# Reshaping an antibody against a Microvirgula adhesin

The target is an adhesin from Microvirgula aerodenitrificans, or possibly one domain of it.

Target sequence: MERLGLSNNASGQEILADHFKMVSQGKGNIINSFTNKYGSFEVRDSLLIGSSGKAVKLETTFQKMPDGSRRVIATIPRR

The site spans several strands, neighbouring loops and a helical patch. The binder is an antibody Fv.

Starting sequences: VH: QVQLVQSGAEVKKPGSSVKVSCKASGYTFTNNAIHWVRQAPGQGLEWIGYIVPEDGITEYNQKFKDKATITADESTNTAYMELSSLRSEDTAVYYCARSFPFIAYWGQGTLVTVSS VL: DIQMTQSPSTLSASVGDRVTITCSASSSVYNLHWYQQKPGKAPKLLIYTASNLASGVPARFSGSGSGTEFTLTISSLQPDDFATYYCHQYNFLTSTFGQGTKVEVK

Folding the sequences together gives this model.
């Protein structure tokens, strides 16, 4: 995300991957869940602080896997 | 069920602008972004950008940052894309699409033809 | 931005052939999807998250791969499968399509 000073490269993606791993393990951050023909999903909120010091609120959709793990599917920025 | 219905085909002269609409129905889920994708004749798919209708937040492909303006009217469940300073190279079919959570729900496409 | 490169760009094949299309990403992607598109139609989701068949897609289609290298396979090409295929990723910064692979009759 350019608003956070993140590059669209391996370094910026590593920061996002680490963030989403932490979000998936969070307590009390689930704001919605749903099931459709593609699977079972939950939406978690979080705050990502970039190298610029700016923060963006994220709502991230995870697929709930049968083994209990979470796969990041999509994230959108929010106000 | 999710439906996306786009406005009809447009024929435009170089230098003018066009605004394409995309009316969505049948849902109220979180993580709801409306994407715009174009396809020039005989060419591949190009992602233009998206909007989050609830907040008005947009992201753009850098190639289209000065060409396209994406907006939404949440009260009518309609997204819009305006293309400015049209050139013949902007002739394409323009699609809107919704992720839920994958891009799987596409509009029928809107042909924009730019010719003298 | 992440570049997505498909190979080959065009593929001539006969009914019954095994068809393999690859997609390479310039860096790791979280989710890769495959789309089929026929002339005059919107793209149709075929495979989501690398390997899962979308509803109504024939079992002859399969997907595999992770990280930066992904493959779409049609085990025995049928007449309905002559089309253009696109890979697609979303990495939260941008959405990117591959340039497409046209599968045409030999």
């Amino acid at each position: 995300m350019e608003r956070l000073g993140l590059s669209n490269n391996a370094s910026g993606q590593e920061i996002l991957a680490d963030h989403f791993k932490m979000v998936s393990q969070g307590k009390g951050n689930i704001i919605n869940s749903f099931t459709n023909k593609y699977g079972s999903f939950e939406v978690r909120d979080s705050l990502l602080i970039g190298s610029s010091g700016k923060a963006v609120k994220l709502e991230t959709t995870f697929q709930k896997m049968p083994d209990g793990s979470r796969r990041v599917i999509a994230t959108i920025p929010r106000r | 069920q999710v439906q996306l219905v786009q406005s009809g085909a447009e024929v435009k002269k170089p230098g003018s602008s066009v605004k394409v609409s995309c009316k969505a129905s049948g849902y109220t889920f979180t993580n709801n972004a409306i994407h715009w994708v174009r396809q020039a004749p005989g060419q591949g798919l190009e992602w233009i950008g998206y909007i989050v209708p609830e907040d008005g937040i947009t992201e753009y492909n850098q190639k289209f940052k000065d060409k396209a303006t994406i907006t939404a009217d949440e009260s009518t469940n309609t997204a819009y894309m305006e293309l400015s300073s049209l050139r013949s190279e902007d002739t394409a079919v323009y699609y809107c699409a919704r992720s839920f959570p994958f891009i799987a729900y596409w509009g029928q496409g809107t042909l924009v033809t730019v010719s003298s | 931005d992440i570049q997505m490169t498909q190979s080959p760009s065009t593929l001539s094949a006969s009914v019954g052939d095994r068809v393999t299309i690859t997609c390479s990403a310039s860096s790791s992607v979280y989710n890769l999807h495959w789309y089929q598109q026929k002339p005059g139609k919107a793209p149709k989701l075929l495979i989501y998250t690398a390997s899962n068949l979308a509803s109504g897609v024939p079992a002859r289609f399969s997907g595999s791969g992770s990280g930066t290298e992904f493959t779409l396979t049609i085990s025995s090409l049928q007449p309905d499968d002559f089309a253009t295929y696109y890979c697609h990723q979303y990495n939260f910064l941008t959405s990117t399509f591959g340039q497409g692979t046209k599968v045409e009759v030999k």

Heavy- and light-chain residues carry H: and L:, target residues have no prefix, and numbering is sequential along each chain. All structures and outcomes here are computed predictions, unverified by experiment. Each mutant is compared with its parent sequence, the best design so far.

## H:F29S and L:S28D

Problem: H:Phe29 in CDR-H1 grazes Phe34, while L:Ser28 in CDR-L1 has no lasting contact. What do these mutations do to affinity?

Solution: They leave predicted affinity about unchanged, and the parent sequence stays. Neither new residue engages the target, suggesting that both positions are peripheral.

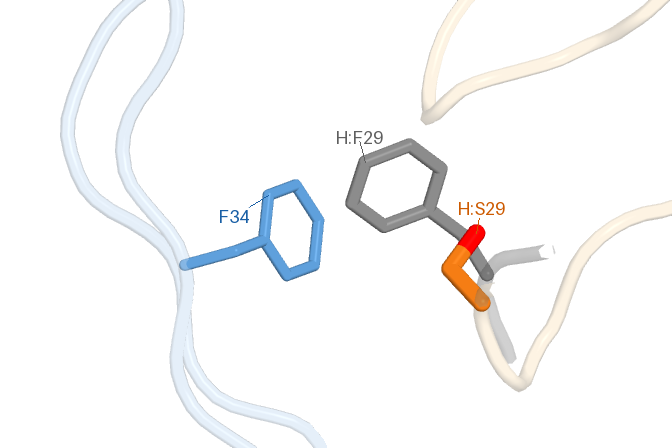
H:F29S is shown with Phe34, with the old side chain gray, the new one orange and the target blue. Only one of the repeated predictions is pictured each time, with dashes for its possible hydrogen bonds; a bond that most other predictions lack is treated as absent in the text.

## H:T30V and H:A104M

Problem: H:Thr30 brushes Asn32 and Val43, and H:Ala104 in CDR-H3 rests against Tyr38. Are the mutations tolerated?

Solution: Yes, with similar predicted affinity, but they are not kept. H:Val30 brushes Asn32, and H:Met104 still meets Tyr38, apparently gaining little from its length.

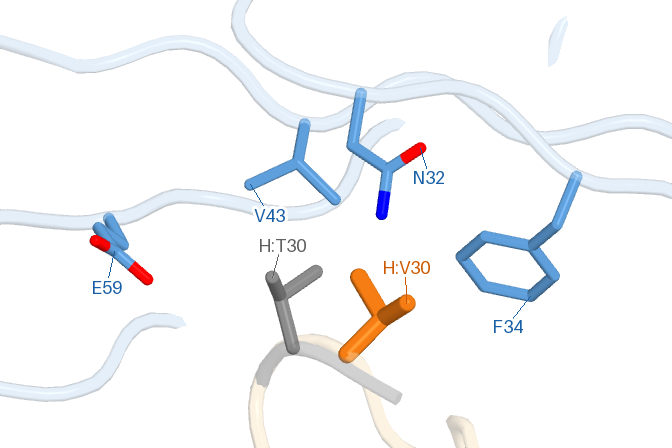
H:T30V is shown with Asn32, Phe34 and Val43.

## H:V52D, H:I57V and L:T49Q

Problem: In CDR-H2, H:Val52 contacts Ile76 and H:Ile57 lies along Pro77 to Arg79. L:Thr49 in CDR-L2 hydrogen-bonds to Arg71. Is this mutant a poorer binder?

Solution: Yes, it is predicted to be far poorer, and no reliable binding arrangement emerges. Placing a charge against hydrophobic Ile76 may be costly, though the other mutations could contribute.

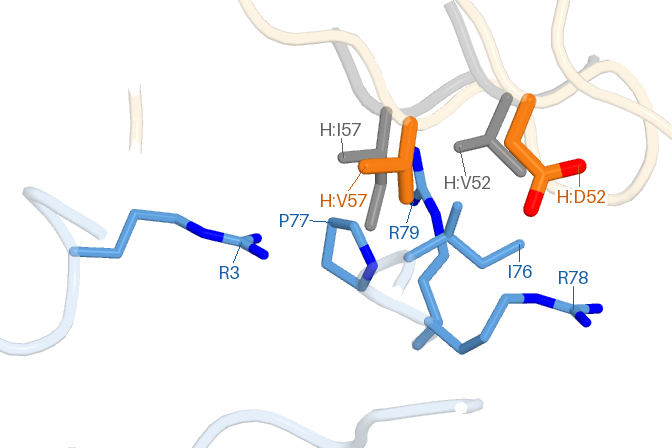
H:I57V and H:V52D are overlaid on the parent pose beside Ile76 to Arg79.

## L:N31K and L:Y48D

Problem: L:Asn31 hydrogen-bonds to the backbone of Val72 and Ile73, and framework residue L:Tyr48 leans on Tyr38. Is this change favourable for binding?

Solution: No, it is predicted to be strongly unfavourable, and the antibody cannot be placed confidently. Lysine may be too long for the backbone bonds, while aspartate offers Tyr38 no ring.

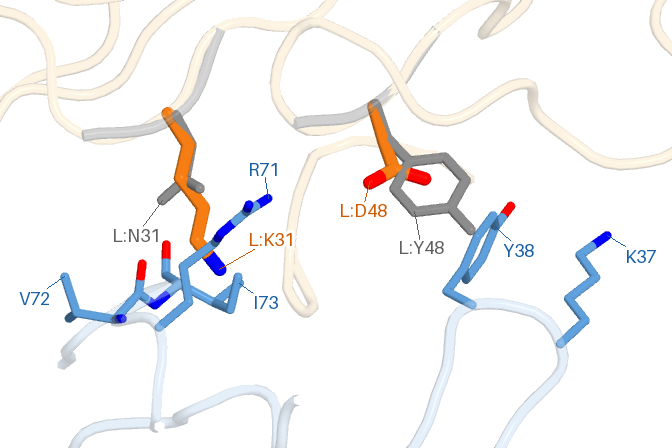
L:N31K and L:Y48D are overlaid on the parent pose with Tyr38, Val72 and Ile73.

## H:F29M and L:F92L

Problem: H:Phe29 grazes Phe34, and L:Phe92 in CDR-L3 sits against Phe20, Val72, Ala74 and Thr75. Does the mutant gain or lose affinity?

Solution: Neither is predicted, so the parent sequence stays. H:Met29 has no stable contact, and L:Leu92 trades Ala74 for Leu16. Leucine seems to preserve the hydrophobic fit.

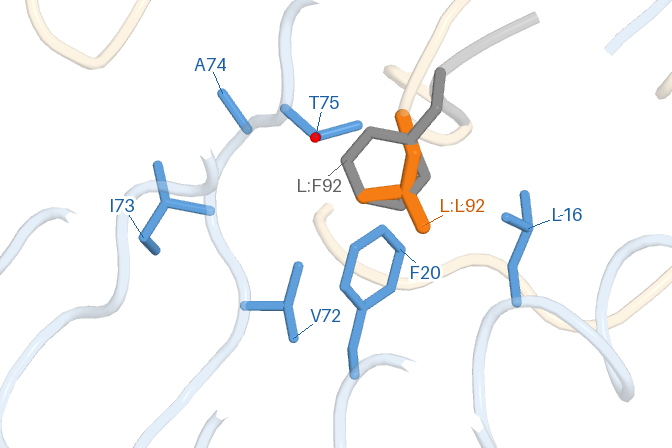
L:F92L is shown with Leu16, Phe20, Val72 and Thr75.

## H:F29I and H:T30S

Problem: H:Phe29 only skims Phe34, as H:Thr30 does Asn32 and Val43. How is the favourability of binding affected?

Solution: It is essentially unaffected in the model, and neither mutation is kept. The new residues make no persistent contact, again suggesting a tolerant edge.

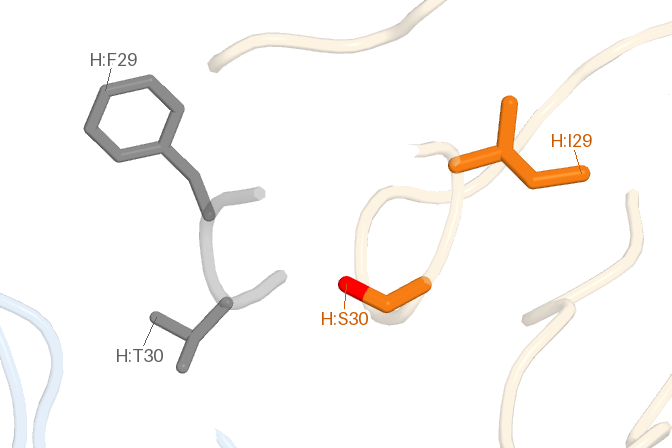
H:T30S and H:F29I are shown with the parent overlaid on the new pose and no target residue near enough to draw.

## H:N32F, H:D55Y and L:T94S

Problem: H:Asp55 forms a salt bridge with Arg78 and hydrogen bonds with Arg79. H:Asn32 grazes Ile76, and L:Thr94 grazes Asn8. What do the mutations do to affinity?

Solution: They sharply lower predicted affinity, leaving no trustworthy pose. Losing the negative charge beside the arginines is a plausible cause, as is crowding by H:Phe32.

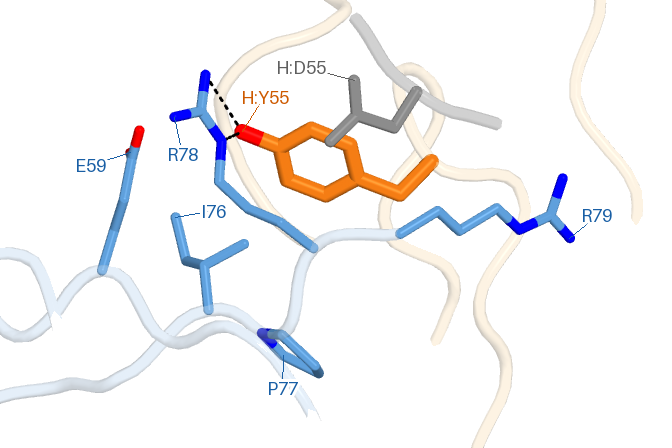
H:D55Y is shown with Ile76 to Arg79.

## H:A33F, H:V52W and L:Y90R

Problem: H:Ala33 grazes Ile76, which H:Val52 contacts more fully. L:Tyr90 meets Ala74 and hydrogen-bonds to the Thr75 backbone. Are the mutations tolerated?

Solution: Yes, with predicted affinity about level, so the parent sequence stays. Both new rings contact Ile76, but L:Arg90 lacks the Thr75 bond and H:Asp55 loses its Arg79 bonds. Gains and losses may cancel.

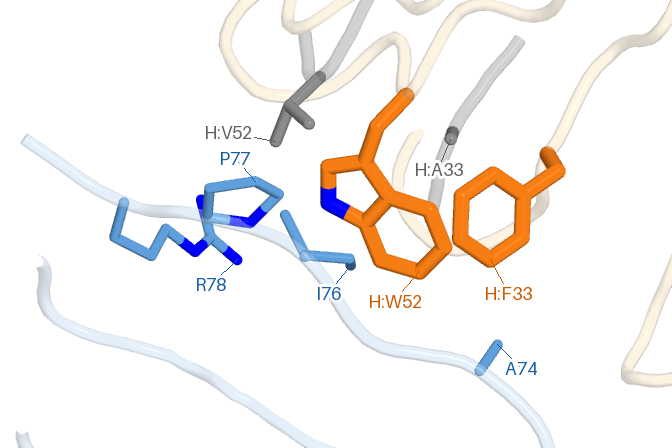
H:V52W and H:A33F are shown with Ala74 and Ile76.

## H:F102Y, H:A104D and L:Y30W

Problem: H:Phe102 contacts Tyr38 and Ile73, and H:Ala104 contacts Tyr38. L:Tyr30 rests on Val72 and hydrogen-bonds to the Gln13 backbone. Is this mutant a poorer binder?

Solution: No, it is predicted to bind better and becomes the parent sequence. H:Tyr102 keeps the same partners, H:Asp104 adds a hydrogen bond to Tyr38, and L:Trp30 covers Phe20 as well as Val72. The pose shifts, bringing a hydrogen bond from H:Tyr105 to Lys37 but breaking the salt bridge from H:Glu54 to Arg78. Broader aromatic packing and new polar bonds probably help, though no single mutation can be credited.

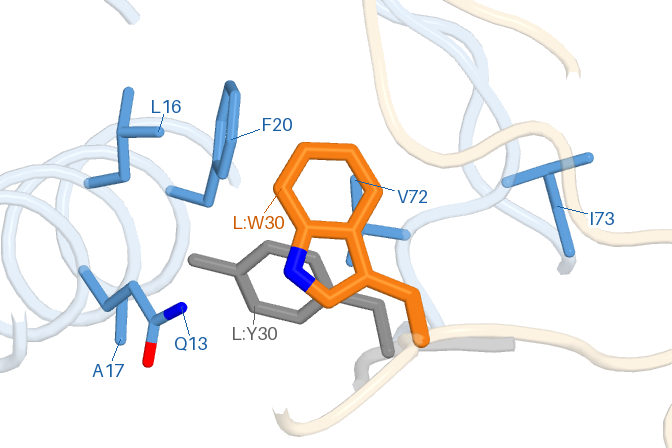
L:Y30W is shown with Gln13, Phe20 and Val72.

## H:F100Y and H:D104A

Problem: H:Phe100 lies against Phe34 and Asn36, and H:Asp104 hydrogen-bonds to Tyr38. Is this change favourable for binding?

Solution: No, it is predicted to be unfavourable. H:Tyr100 keeps the old contacts, but H:Ala104 touches Tyr38 without bonding to it, and H:Tyr105 loses its Lys37 bond. This suggests that the aspartate matters, although a cost from H:Tyr100 remains possible.

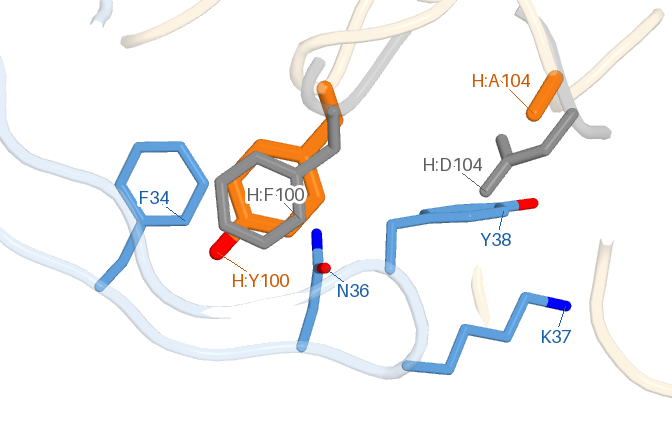
H:F100Y and H:D104A are shown with Phe34, Asn36, Lys37 and Tyr38.

## H:A33V and L:L93N

Problem: H:Ala33 now has no lasting contact, while L:Leu93 touches Arg3, Leu4 and Pro77. Does the mutant gain or lose affinity?

Solution: It gains predicted affinity and becomes the parent sequence. H:Val33 grazes Ile76, and L:Asn93 retains only Pro77. H:Tyr50 and H:Val52 settle against Ile76, and L:Phe92 reaches Leu58, so the pair may act through improved packing nearby.

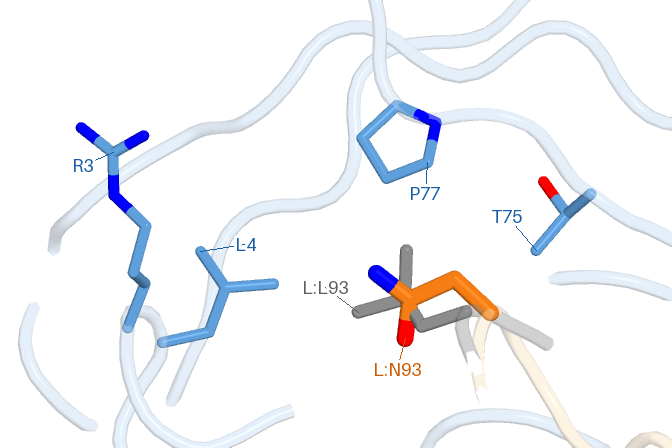
L:L93N is shown with Arg3, Leu4 and Pro77.

## H:N31L and L:Y48W

Problem: H:Asn31 brushes Asn32 and Val43, and L:Tyr48 leans on Tyr38. How is the favourability of binding affected?

Solution: It goes down in the model. H:Leu31 makes no stable contact, and L:Trp48 still meets Tyr38. These small differences do not explain the decline.

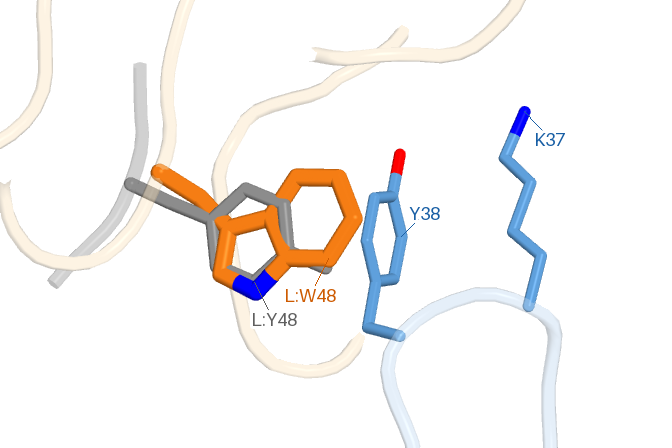
L:Y48W is shown with Lys37 and Tyr38.

## H:P101G and L:F92W

Problem: H:Pro101 nestles against Phe41 and Ile73. L:Phe92 contacts Met1, Leu16, Leu58, Thr75 and Pro77. What do the mutations do to affinity?

Solution: They greatly lower predicted affinity, and the pose becomes uncertain. Glycine may loosen CDR-H3 and remove packing, while tryptophan may overfill its space.

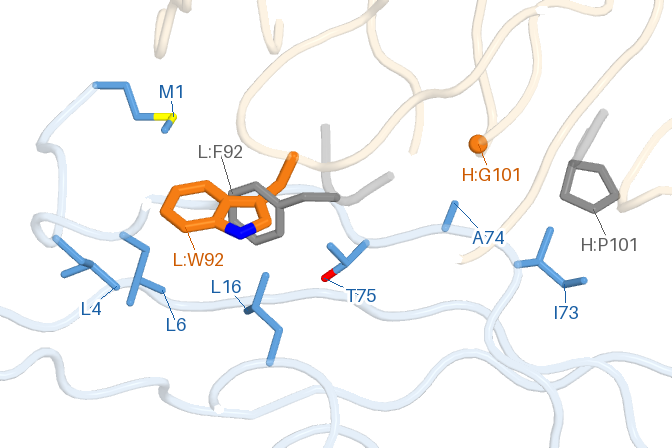
L:F92W and H:P101G are shown with Met1, Leu16, Ile73 and Thr75.

## H:Y102P and L:W30F

Problem: H:Tyr102 contacts Tyr38, Phe41 and Ile73, while L:Trp30 covers Phe20, Val72, Ala74 and Thr75. Are the mutations tolerated?

Solution: No, much predicted affinity is lost. H:Pro102 keeps only Tyr38, and L:Phe30 only Phe20 and Val72. The smaller side chains probably bury less hydrophobic surface, and proline may also distort the loop.

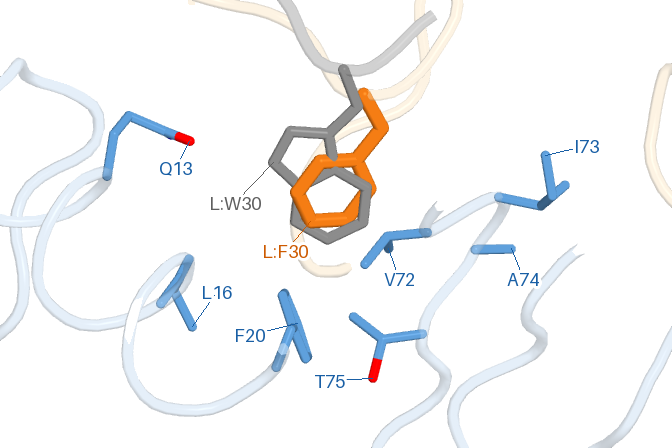
L:W30F is shown with Phe20, Val72, Ala74 and Thr75.

## H:V33A and H:P101R

Problem: H:Val33 grazes Ile76, and H:Pro101 sits against Phe41 and Ile73. Is this mutant a poorer binder?

Solution: Yes, far poorer by prediction, with no dependable pose. Earlier parents dock with H:Ala33, so the likelier cause is a long, charged arginine at a hydrophobic contact.

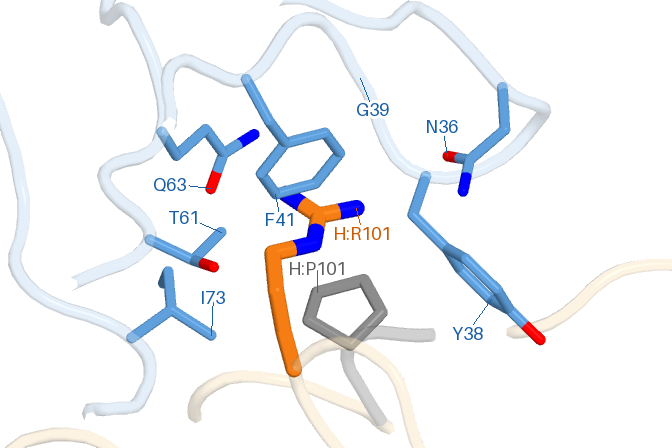
H:P101R is overlaid on the parent pose with Tyr38, Phe41 and Ile73.

## L:N91R and L:F92P

Problem: L:Asn91 skims Gln13, and L:Phe92 contacts Met1, Leu16, Leu58, Thr75 and Pro77. Is this change favourable for binding?

Solution: No, it is predicted to be unfavourable. L:Arg91 still only skims Gln13, while L:Pro92 retains just Met1. Lost hydrophobic packing is the likely reason.

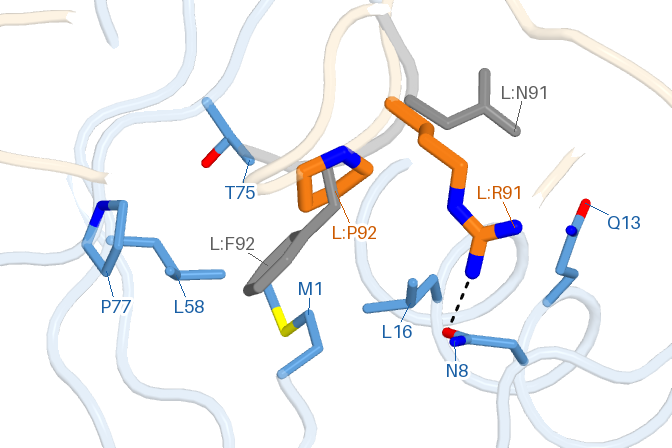
L:F92P and L:N91R are shown with Met1, Gln13, Leu16 and Leu58.

## What the target wants from a binder

The best design carries H:A33V, H:F102Y, H:A104D, L:Y30W and L:L93N. It is predicted to bind far better than the start, with moderate confidence in its interface.

Final sequences: VH: QVQLVQSGAEVKKPGSSVKVSCKASGYTFTNNVIHWVRQAPGQGLEWIGYIVPEDGITEYNQKFKDKATITADESTNTAYMELSSLRSEDTAVYYCARSFPYIDYWGQGTLVTVSS VL: DIQMTQSPSTLSASVGDRVTITCSASSSVWNLHWYQQKPGKAPKLLIYTASNLASGVPARFSGSGSGTEFTLTISSLQPDDFATYYCHQYNFNTSTFGQGTKVEVK

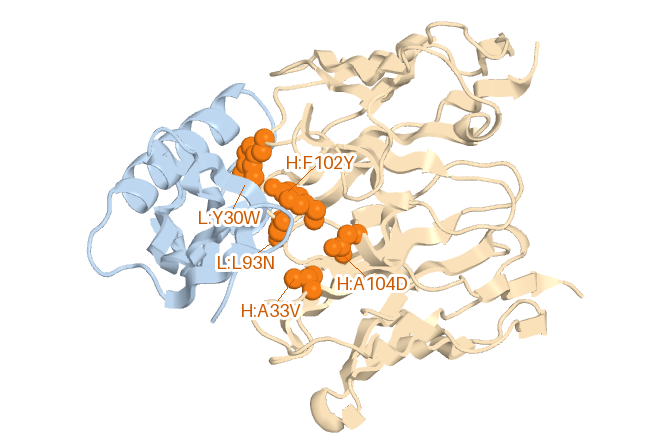
The final complex shows the target in pale blue, the binder in pale orange and side chains changed from the start as orange spheres.

The predictions favour a hydrophobic centre: H:Pro101 and an aromatic ring at H:102 against Phe41 and Ile73, a large aromatic at L:30 over Phe20 and Val72, and phenylalanine at L:92, where leucine also appears acceptable in the starting background. Around Ile76, they favour nonpolar side chains at H:33 and H:52.

Beside this centre, they favour polar partners: H:Asp104 for Tyr38, which L:Tyr48 also flanks, H:Asp55 for Arg78, and L:Asn31 for Arg71 and the Val72 backbone. Varying H:29 and H:30 seems to offer little.

Because the mutations come in groups, the cautions are inferences. The predictions argue against new charges at H:52, H:101, L:31 or L:48, against replacing H:Pro101 or the contacting aspartates, and against putting proline in place of the central aromatic rings.